The target is the Asp23/Gls24 family envelope stress response protein from Sulfobacillus harzensis.

Target sequence: MPTIHIANDVIAEIAALAATEVEGVKGLAGGVASGLNDMLGRRSQSRGVRVDVEDRQVDLAVSLTVKYGVRIPEVAQKVQEHVKAQVERTTGLVVRTVDIHIQGVAFKTDEQADKQGG

Starting binder sequence: MSEELLERLKKKAREELPPFKPGEGFGRRIFFDPKNFPEEIVEDTAEELFEFAKKNNVGVEIVAN

This is the structural model for those sequences.
Amino acid sequence: MPTIHIANDVIAEIAALAATEVEGVKGLAGGVASGLNDMLGRRSQSRGVRVDVEDRQVDLAVSLTVKYGVRIPEVAQKVQEHVKAQVERTTGLVVRTVDIHIQGVAFKTDEQADKQGG
Amino acid sequence: MSEELLERLKKKAREELPPFKPGEGFGRRIFFDPKNFPEEIVEDTAEELFEFAKKNNVGVEIVAN
């Protein structure tokens, strides 16, 4: 029987992408809520996701910042569900846990400094 | 962040939320770190999370350094 050779970095990347696809997620938290280290995005996608794999079961912990004004529990639940679904679909592993660490909220100025006043 | 506010939130979580029991089905926990939130919304945010946890039987913890 072939064993799973999916690197934890790949699982983390899948989870990070899935988390950022959820409406209300500003991004993954890689530390302080500064925009400088997050400008490229790709390093931020891998950072902030902890992966632990045992016996084809995966425990995930996702650290994220939410957009200003969102209902945080609803966003967190959607992230948990979407991350689980995307990781399982892509890797074939079973996701046992998805813990969400809400580490901050985007400031209103950041959201409204974009066009359209979002 | 006021240490009094933090201690009050942790005490409220212990008193109001059911004990989280790991290992049963799909694990869903939310850890709230208020350190990087504007202080004026921390209490409301925590209360929203507590109400959600009670209604949906989801683990919620307050984490702080």

The binding labels used here come from scoring the interfaces of predicted structures; neither the structures nor the outcomes were measured.

## Round 1: F26Y, R28H, F32E, F52S

Four binder mutations were made together: F26Y in a loop, R28H and F32E on strand 1, and F52S on helix 2. The variant ranked far lower, and the starting design remained the working design. Before the change, F26 packed against target Q80, K84, R96, T97 and V98, R28 lay on target Q80, and F52 covered target P73 and Q77; F32 only grazed target I102. The variant had no reliable predicted placement, so its new contacts cannot be read. Replacing two phenylalanines with a charged and a small polar residue probably cost greasy surface, but the four effects cannot be separated.

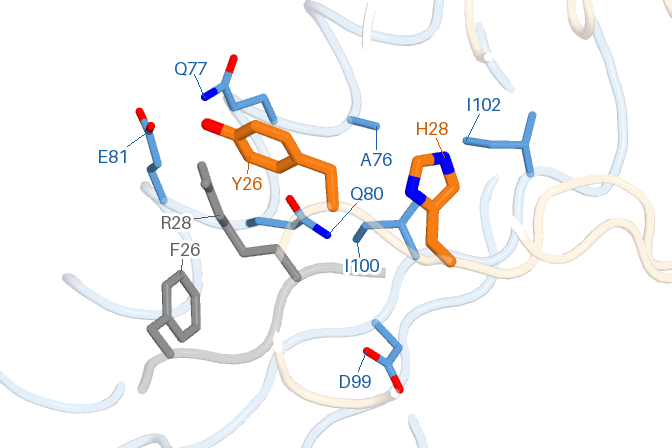
Close-up of F26Y and R28H, with the variant laid onto the earlier design's pose: old side chains gray, new ones orange, and target residues, including Q77, Q80 and D99, blue. In every panel, a dashed line is a polar contact in that particular model; the discussion ignores those that don't recur across predictions.

## Round 2: R29T, T45V

R29T on strand 1 was paired with T45V on helix 2. This pair was predicted to be strongly damaging and was not kept. In the working design, R29 formed a salt bridge with target D99 and packed on it, while its backbone hydrogen-bonded to target Q80, D99 and I100. T45 made only marginal contact with target I72. No trustworthy pose was predicted for the variant. A likely factor is that threonine has no positive charge to offer D99, though T45V was not tested apart.

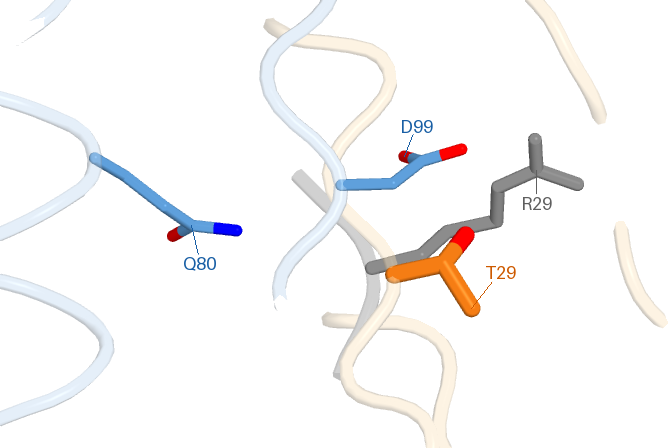
Close-up of R29T, with target residues Q80 and D99 drawn.

## Round 3: F26S, P38Y

Two loop residues of the binder changed, F26S and P38Y. The modelled interface deteriorated, and the working design stood. F26 had packed on target Q80, K84, R96, T97 and V98; S26 held no lasting contact with the target. P38 had rested on target V105, whereas Y38 packed on target Y68 and F107 and hydrogen-bonded to the backbone of target K108. Nearby, G27 lost its backbone hydrogen bond with target R96. Serine is probably too small and polar to replace the phenylalanine, and the new tyrosine contacts did not make up the difference.

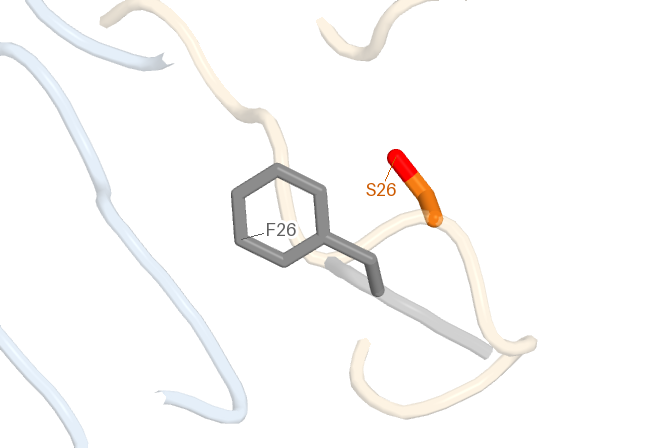
Close-up of F26S, with the old binder laid onto the new pose and no target residue close enough to be drawn.

## Round 4: F26P, F31Y

F26P in the loop was combined with F31Y on strand 1. The variant ranked lower and was set aside. P26 kept only a faint touch on target R96, in place of F26's broad packing. Y31 retained everything F31 had: packing on target D99 and H101, and backbone hydrogen bonds with target I100 and I102. The visible loss was therefore at position 26, where proline lacks an aromatic ring, although a hidden cost of F31Y cannot be excluded.

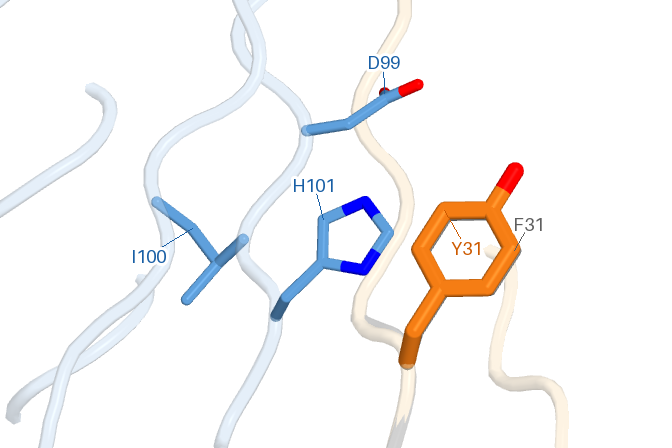
Close-up of F31Y, with target residues D99, I100 and H101 drawn.

## Round 5: F20Y, G27S, D33Y, K35G

This round joined F20Y and K35G, both in loops, with G27S and D33Y on strand 1. The combination was predicted to be advantageous and became the working design. Positions 20 and 35 had no steady target contact before or after. S27 kept G27's backbone hydrogen bonds with target R96 and V98 and added packing on target T97. D33 had offered only a backbone hydrogen bond with target I102; Y33 preserved it, hydrogen-bonded to target H101, and packed on target H101 and Q103. N36 also came to pack on Q103. Tyrosine's aromatic, polar side chain plausibly suits this patch better than a short acid, but no single mutation was isolated.

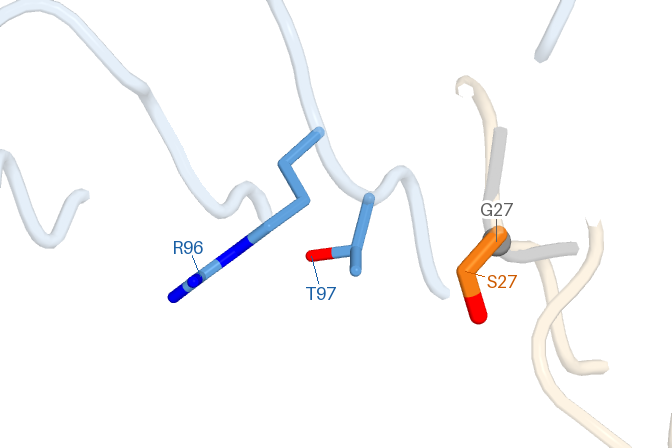
Close-up of G27S, with target residues R96 and T97 drawn.

## Round 6: Y33M, F37Y

Y33M on strand 1 was tested with F37Y in the following loop. The pair ranked far lower, leaving the working design in place. M33 kept the backbone hydrogen bond with target I102 and packing on target Q103, but lost both interactions with target H101. Y37 held the same target neighbors as F37: I72, I102, G104 and V105. P38 lost its packing on target V105. Methionine's lack of a polar hydroxyl may explain part of the drop; the contacts show no fault in F37Y, but do not clear it.

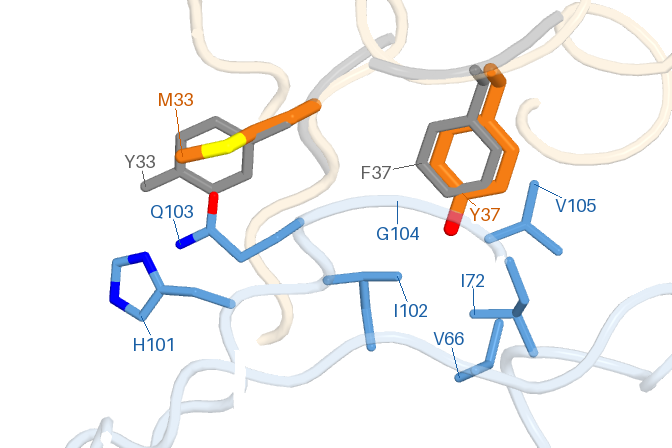
Close-up of F37Y and Y33M, with target residues including I72, H101, Q103 and V105 drawn.

## Round 7: R28M, F37D

R28M on strand 1 and F37D in the loop came next. Together they were predicted to be severely damaging, and neither was carried forward. R28 had packed on target Q80 and formed a salt bridge with target E81; M28 packed on target Q77 and Q80 without that charge pair. D37 lost target I72 and I102, kept G104 and V105, and hydrogen-bonded to the backbone of V105. Binder F32 and I41 gained packing on target I102 and F107, while N36 lost its contacts with target Q103 and R29 lost a backbone hydrogen bond to target D99. A charged aspartate is probably a poor match for the greasy I72 and I102.

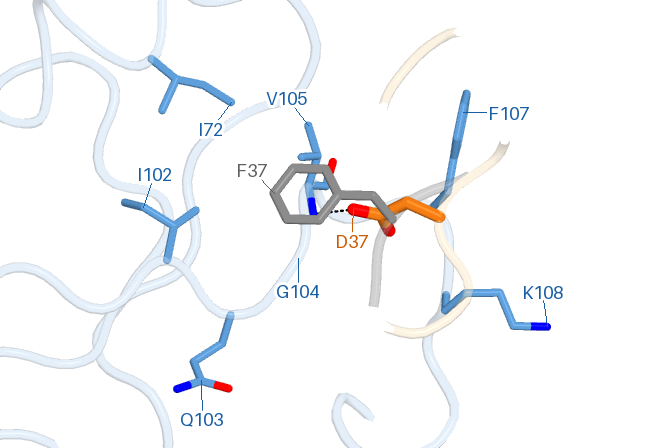
Close-up of F37D, with target residues including I72, I102, G104 and V105 drawn.

## Round 8: G25Q, F32V, T45L, E48I

G25Q in a loop, F32V on strand 1, and T45L and E48I on helix 2 were introduced together. The variant ranked lower than the working design, which was retained. Q25 still only brushed target V95 and R96, and V32 likewise touched target I102 lightly. L45 gained packing on target I72, and I48 stayed against target P73 as E48 had. P38 lost target V105. These contacts do not account clearly for the result.

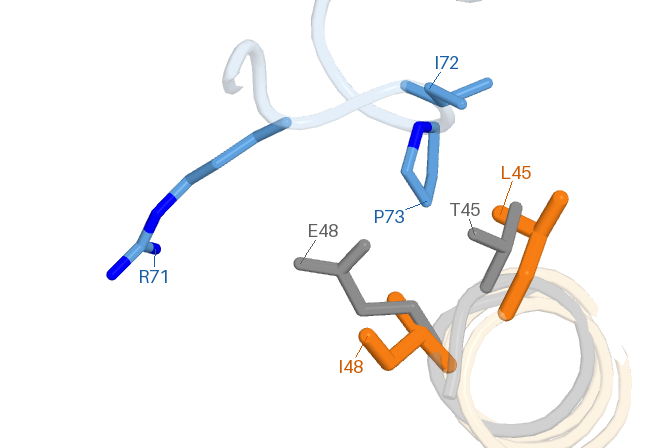
Close-up of E48I and T45L, with target residues R71, I72 and P73 drawn.

## Round 9: F32H, Y33V

Neighboring strand residues were changed by F32H and Y33V. The modelled interface deteriorated sharply, so the working design was unchanged. F32 had made slight contact with target I102, while Y33 had hydrogen-bonded to and packed on target H101, packed on Q103, and paired through its backbone with I102. The variant could not be placed with confidence. Valine has neither the ring nor the polar group of tyrosine, a plausible contributor, though F32H may also have mattered.

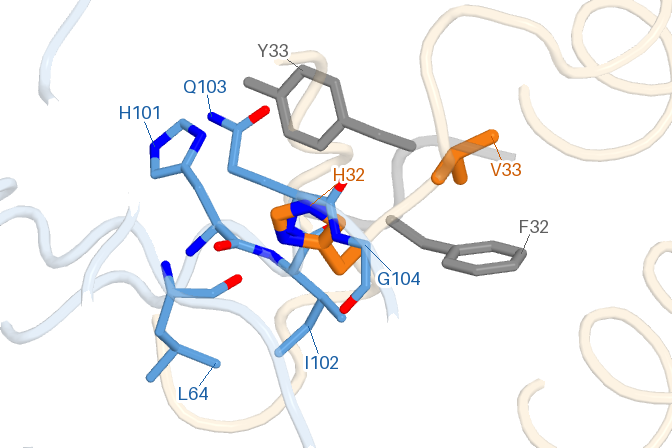
Close-up of Y33V and F32H, with the variant laid onto the earlier design's pose and target residues including H101, I102 and Q103 drawn.

## Round 10: F31P, Y33H

F31P and Y33H both fell on strand 1. They were predicted to be highly damaging and were dropped. F31 had packed on target D99 and H101 and paired through its backbone with target I100 and I102; Y33 had served H101, Q103 and I102. No dependable pose emerged for the variant. Proline lacks the backbone hydrogen that ordinary residues can donate, which may have disrupted strand pairing, but the share due to Y33H is unknown.

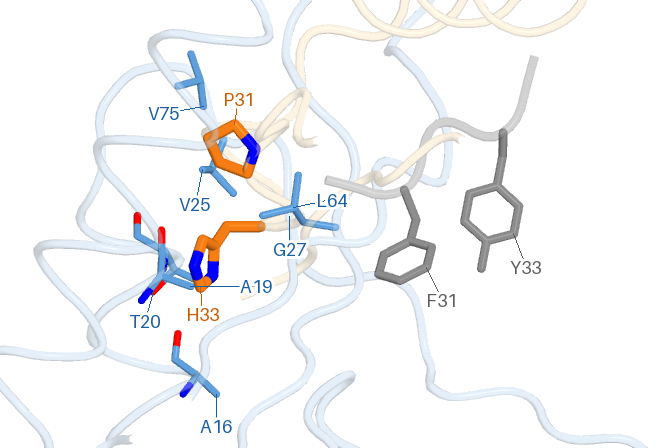
Close-up of F31P and Y33H, with the variant laid onto the earlier design's pose and target residues including L64 and V75 drawn.

## Round 11: G23E, T45I

G23E in a loop was joined by T45I on helix 2. This variant ranked higher and became the working design. Position 23 had no steady target contact with either residue. T45 had merely grazed target I72, whereas I45 packed on it, a reasonable match of greasy surfaces. P38 again lost target V105, so that loss alone need not sink a design. The credit remains shared between the two mutations.

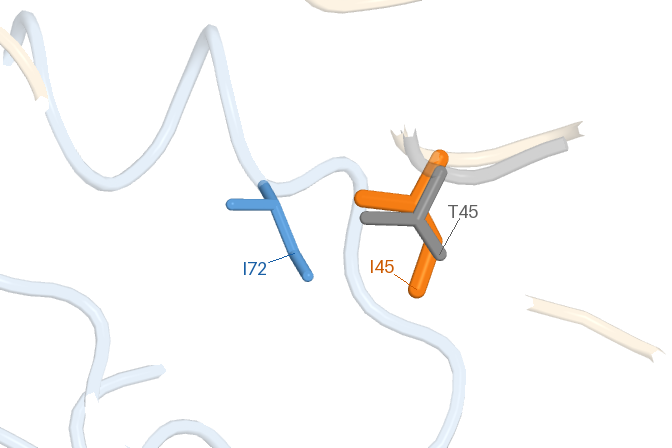
Close-up of T45I, with target residue I72 drawn.

## Round 12: F31I, Y33D, I45T, A64S

F31I and Y33D on strand 1, I45T on helix 2, and A64S in a loop formed the next set. The variant ranked lower and was rejected. I31 kept all of F31's listed contacts. D33 retained only the backbone hydrogen bond with target I102, losing H101 and Q103, and T45 went back to grazing target I72. N36 lost Q103, P38 regained V105, and position 64 touched nothing steadily. Losing the aromatic ring at 33 and greasy bulk at 45 probably hurt, in unknown proportion.

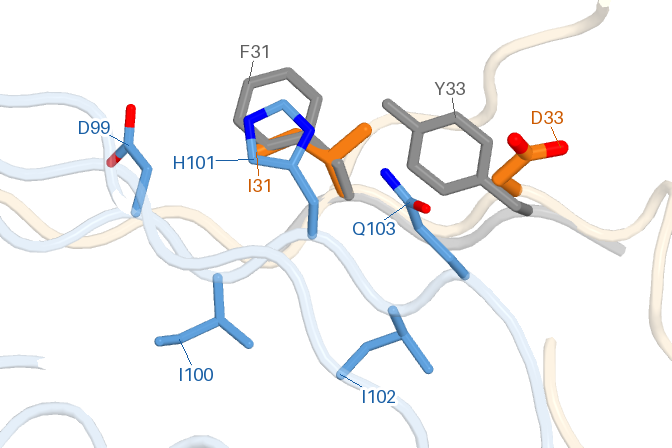
Close-up of F31I and Y33D, with target residues D99, I100, H101, I102 and Q103 drawn.

## Round 13: I41L, E48Q

Two helix 2 mutations were made, I41L and E48Q. They were predicted to be tolerated, with essentially no change in rank, and the working design was kept. L41 gained packing on target Y68, where I41 had no steady contact. Q48 kept target P73 and added R71. The extra contacts brought no visible benefit, and nothing in the modelled interface shows why.

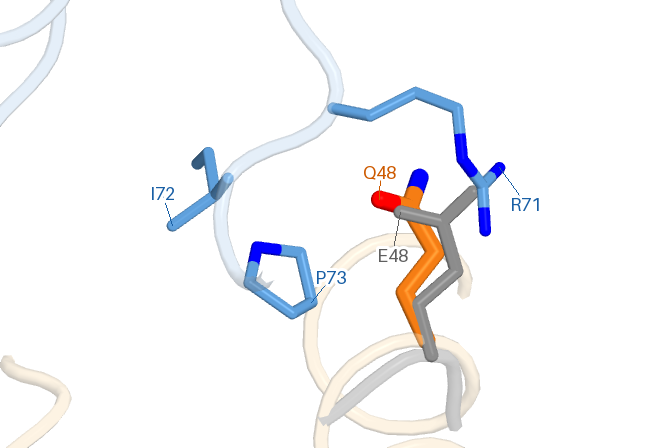
Close-up of E48Q, with target residues R71, I72 and P73 drawn.

## Round 14: R28Y, E48M

R28Y on strand 1 was combined with E48M on helix 2. The pair ranked lower and went no further. Y28 still packed on target Q80, and M48 still packed on target P73, so the contacts leave the decline unexplained. Loss of arginine's positive charge is one possible factor.

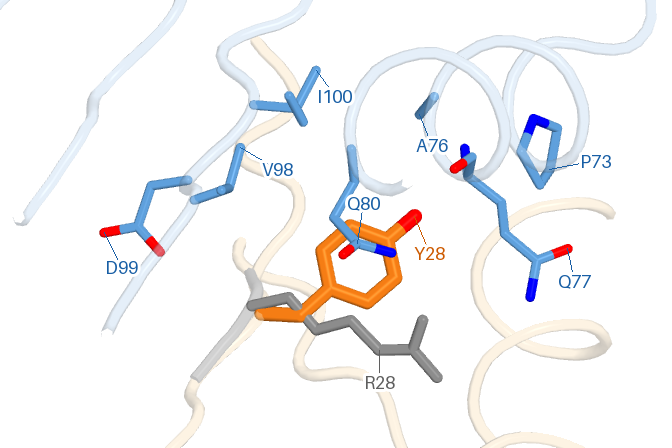
Close-up of R28Y, with target residues including Q77, Q80, D99 and I100 drawn.

## Round 15: E48Q, F50I

E48Q returned, this time with F50I, also on helix 2. The modelled interface improved, and both mutations entered the working design. Q48 packed on target P73 just as E48 had, and position 50 had no steady target contact before or after. The interface contacts therefore do not explain the gain, nor do they show which mutation supplied it.

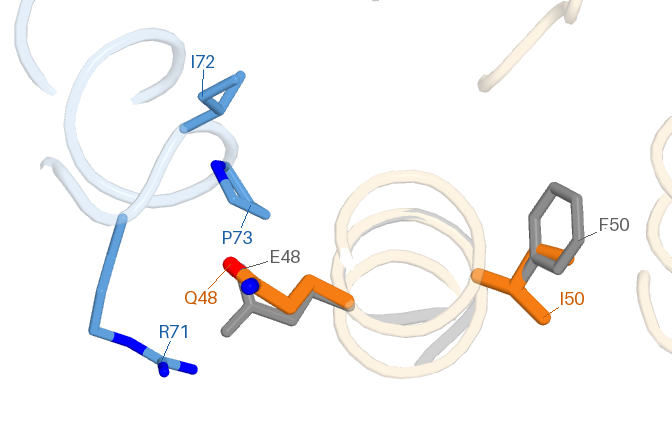
Close-up of E48Q and F50I, with target residues R71, I72 and P73 drawn.

## Round 16: E24D, I45V

E24D in a loop was paired with I45V on helix 2. The variant ranked higher and replaced the working design. Position 24 made no steady target contact in either form, and V45 kept I45's packing on target I72. F26 gained packing on target Q80 and T97, while R29 lost a backbone hydrogen bond to target D99. The wider F26 contact may have helped, but the cause is not isolated.

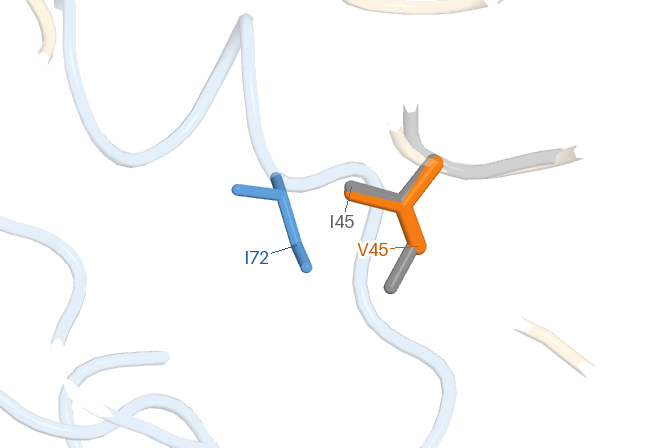
Close-up of I45V, with target residue I72 drawn.

## The final design

The product of round 16 was the best overall, and it ranked far higher than the starting design.

Final binder sequence: MSEELLERLKKKAREELPPYKPEDGFSRRIFFYPGNFPEEIVEDVAEQLIEFAKKNNVGVEIVAN

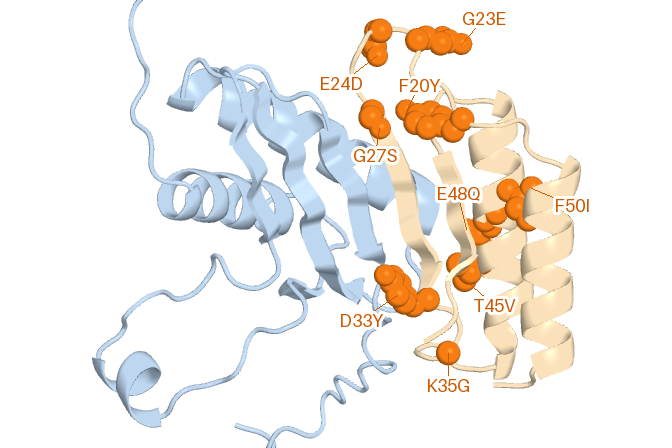
The whole final complex, with the target pale blue, the binder pale orange, and side chains that differ from the start shown as orange spheres.

## What this target wants from a binder

The predictions favor a strand spanning binder positions 27 to 33 that pairs through its backbone with target R96, V98, I100 and I102. At its edge, position 26 favors phenylalanine: tyrosine, serine and proline all appeared in lower-ranked variants, though always with other mutations. Position 33 favors tyrosine, which reaches target H101 and Q103; methionine, valine, histidine and aspartate each accompanied a decline.

Arginine is the safer choice at 28 and 29, near target Q80, E81 and D99, but every replacement there was tested in company. Position 31 favors phenylalanine. Tyrosine and isoleucine kept its contacts yet sat in lower-ranked sets, and proline is best avoided within the strand. Position 37 calls for a greasy aromatic residue against target I72, I102 and V105, and a charged residue there looks unwise.

On helix 2, position 45 favors a modest greasy side chain, isoleucine or valine, against target I72. Position 48 accepts glutamine beside target P73, and the predictions favor keeping F52 over P73 and Q77. Several gains included residues that never touched the target, so contacts alone do not explain everything the predictions rewarded.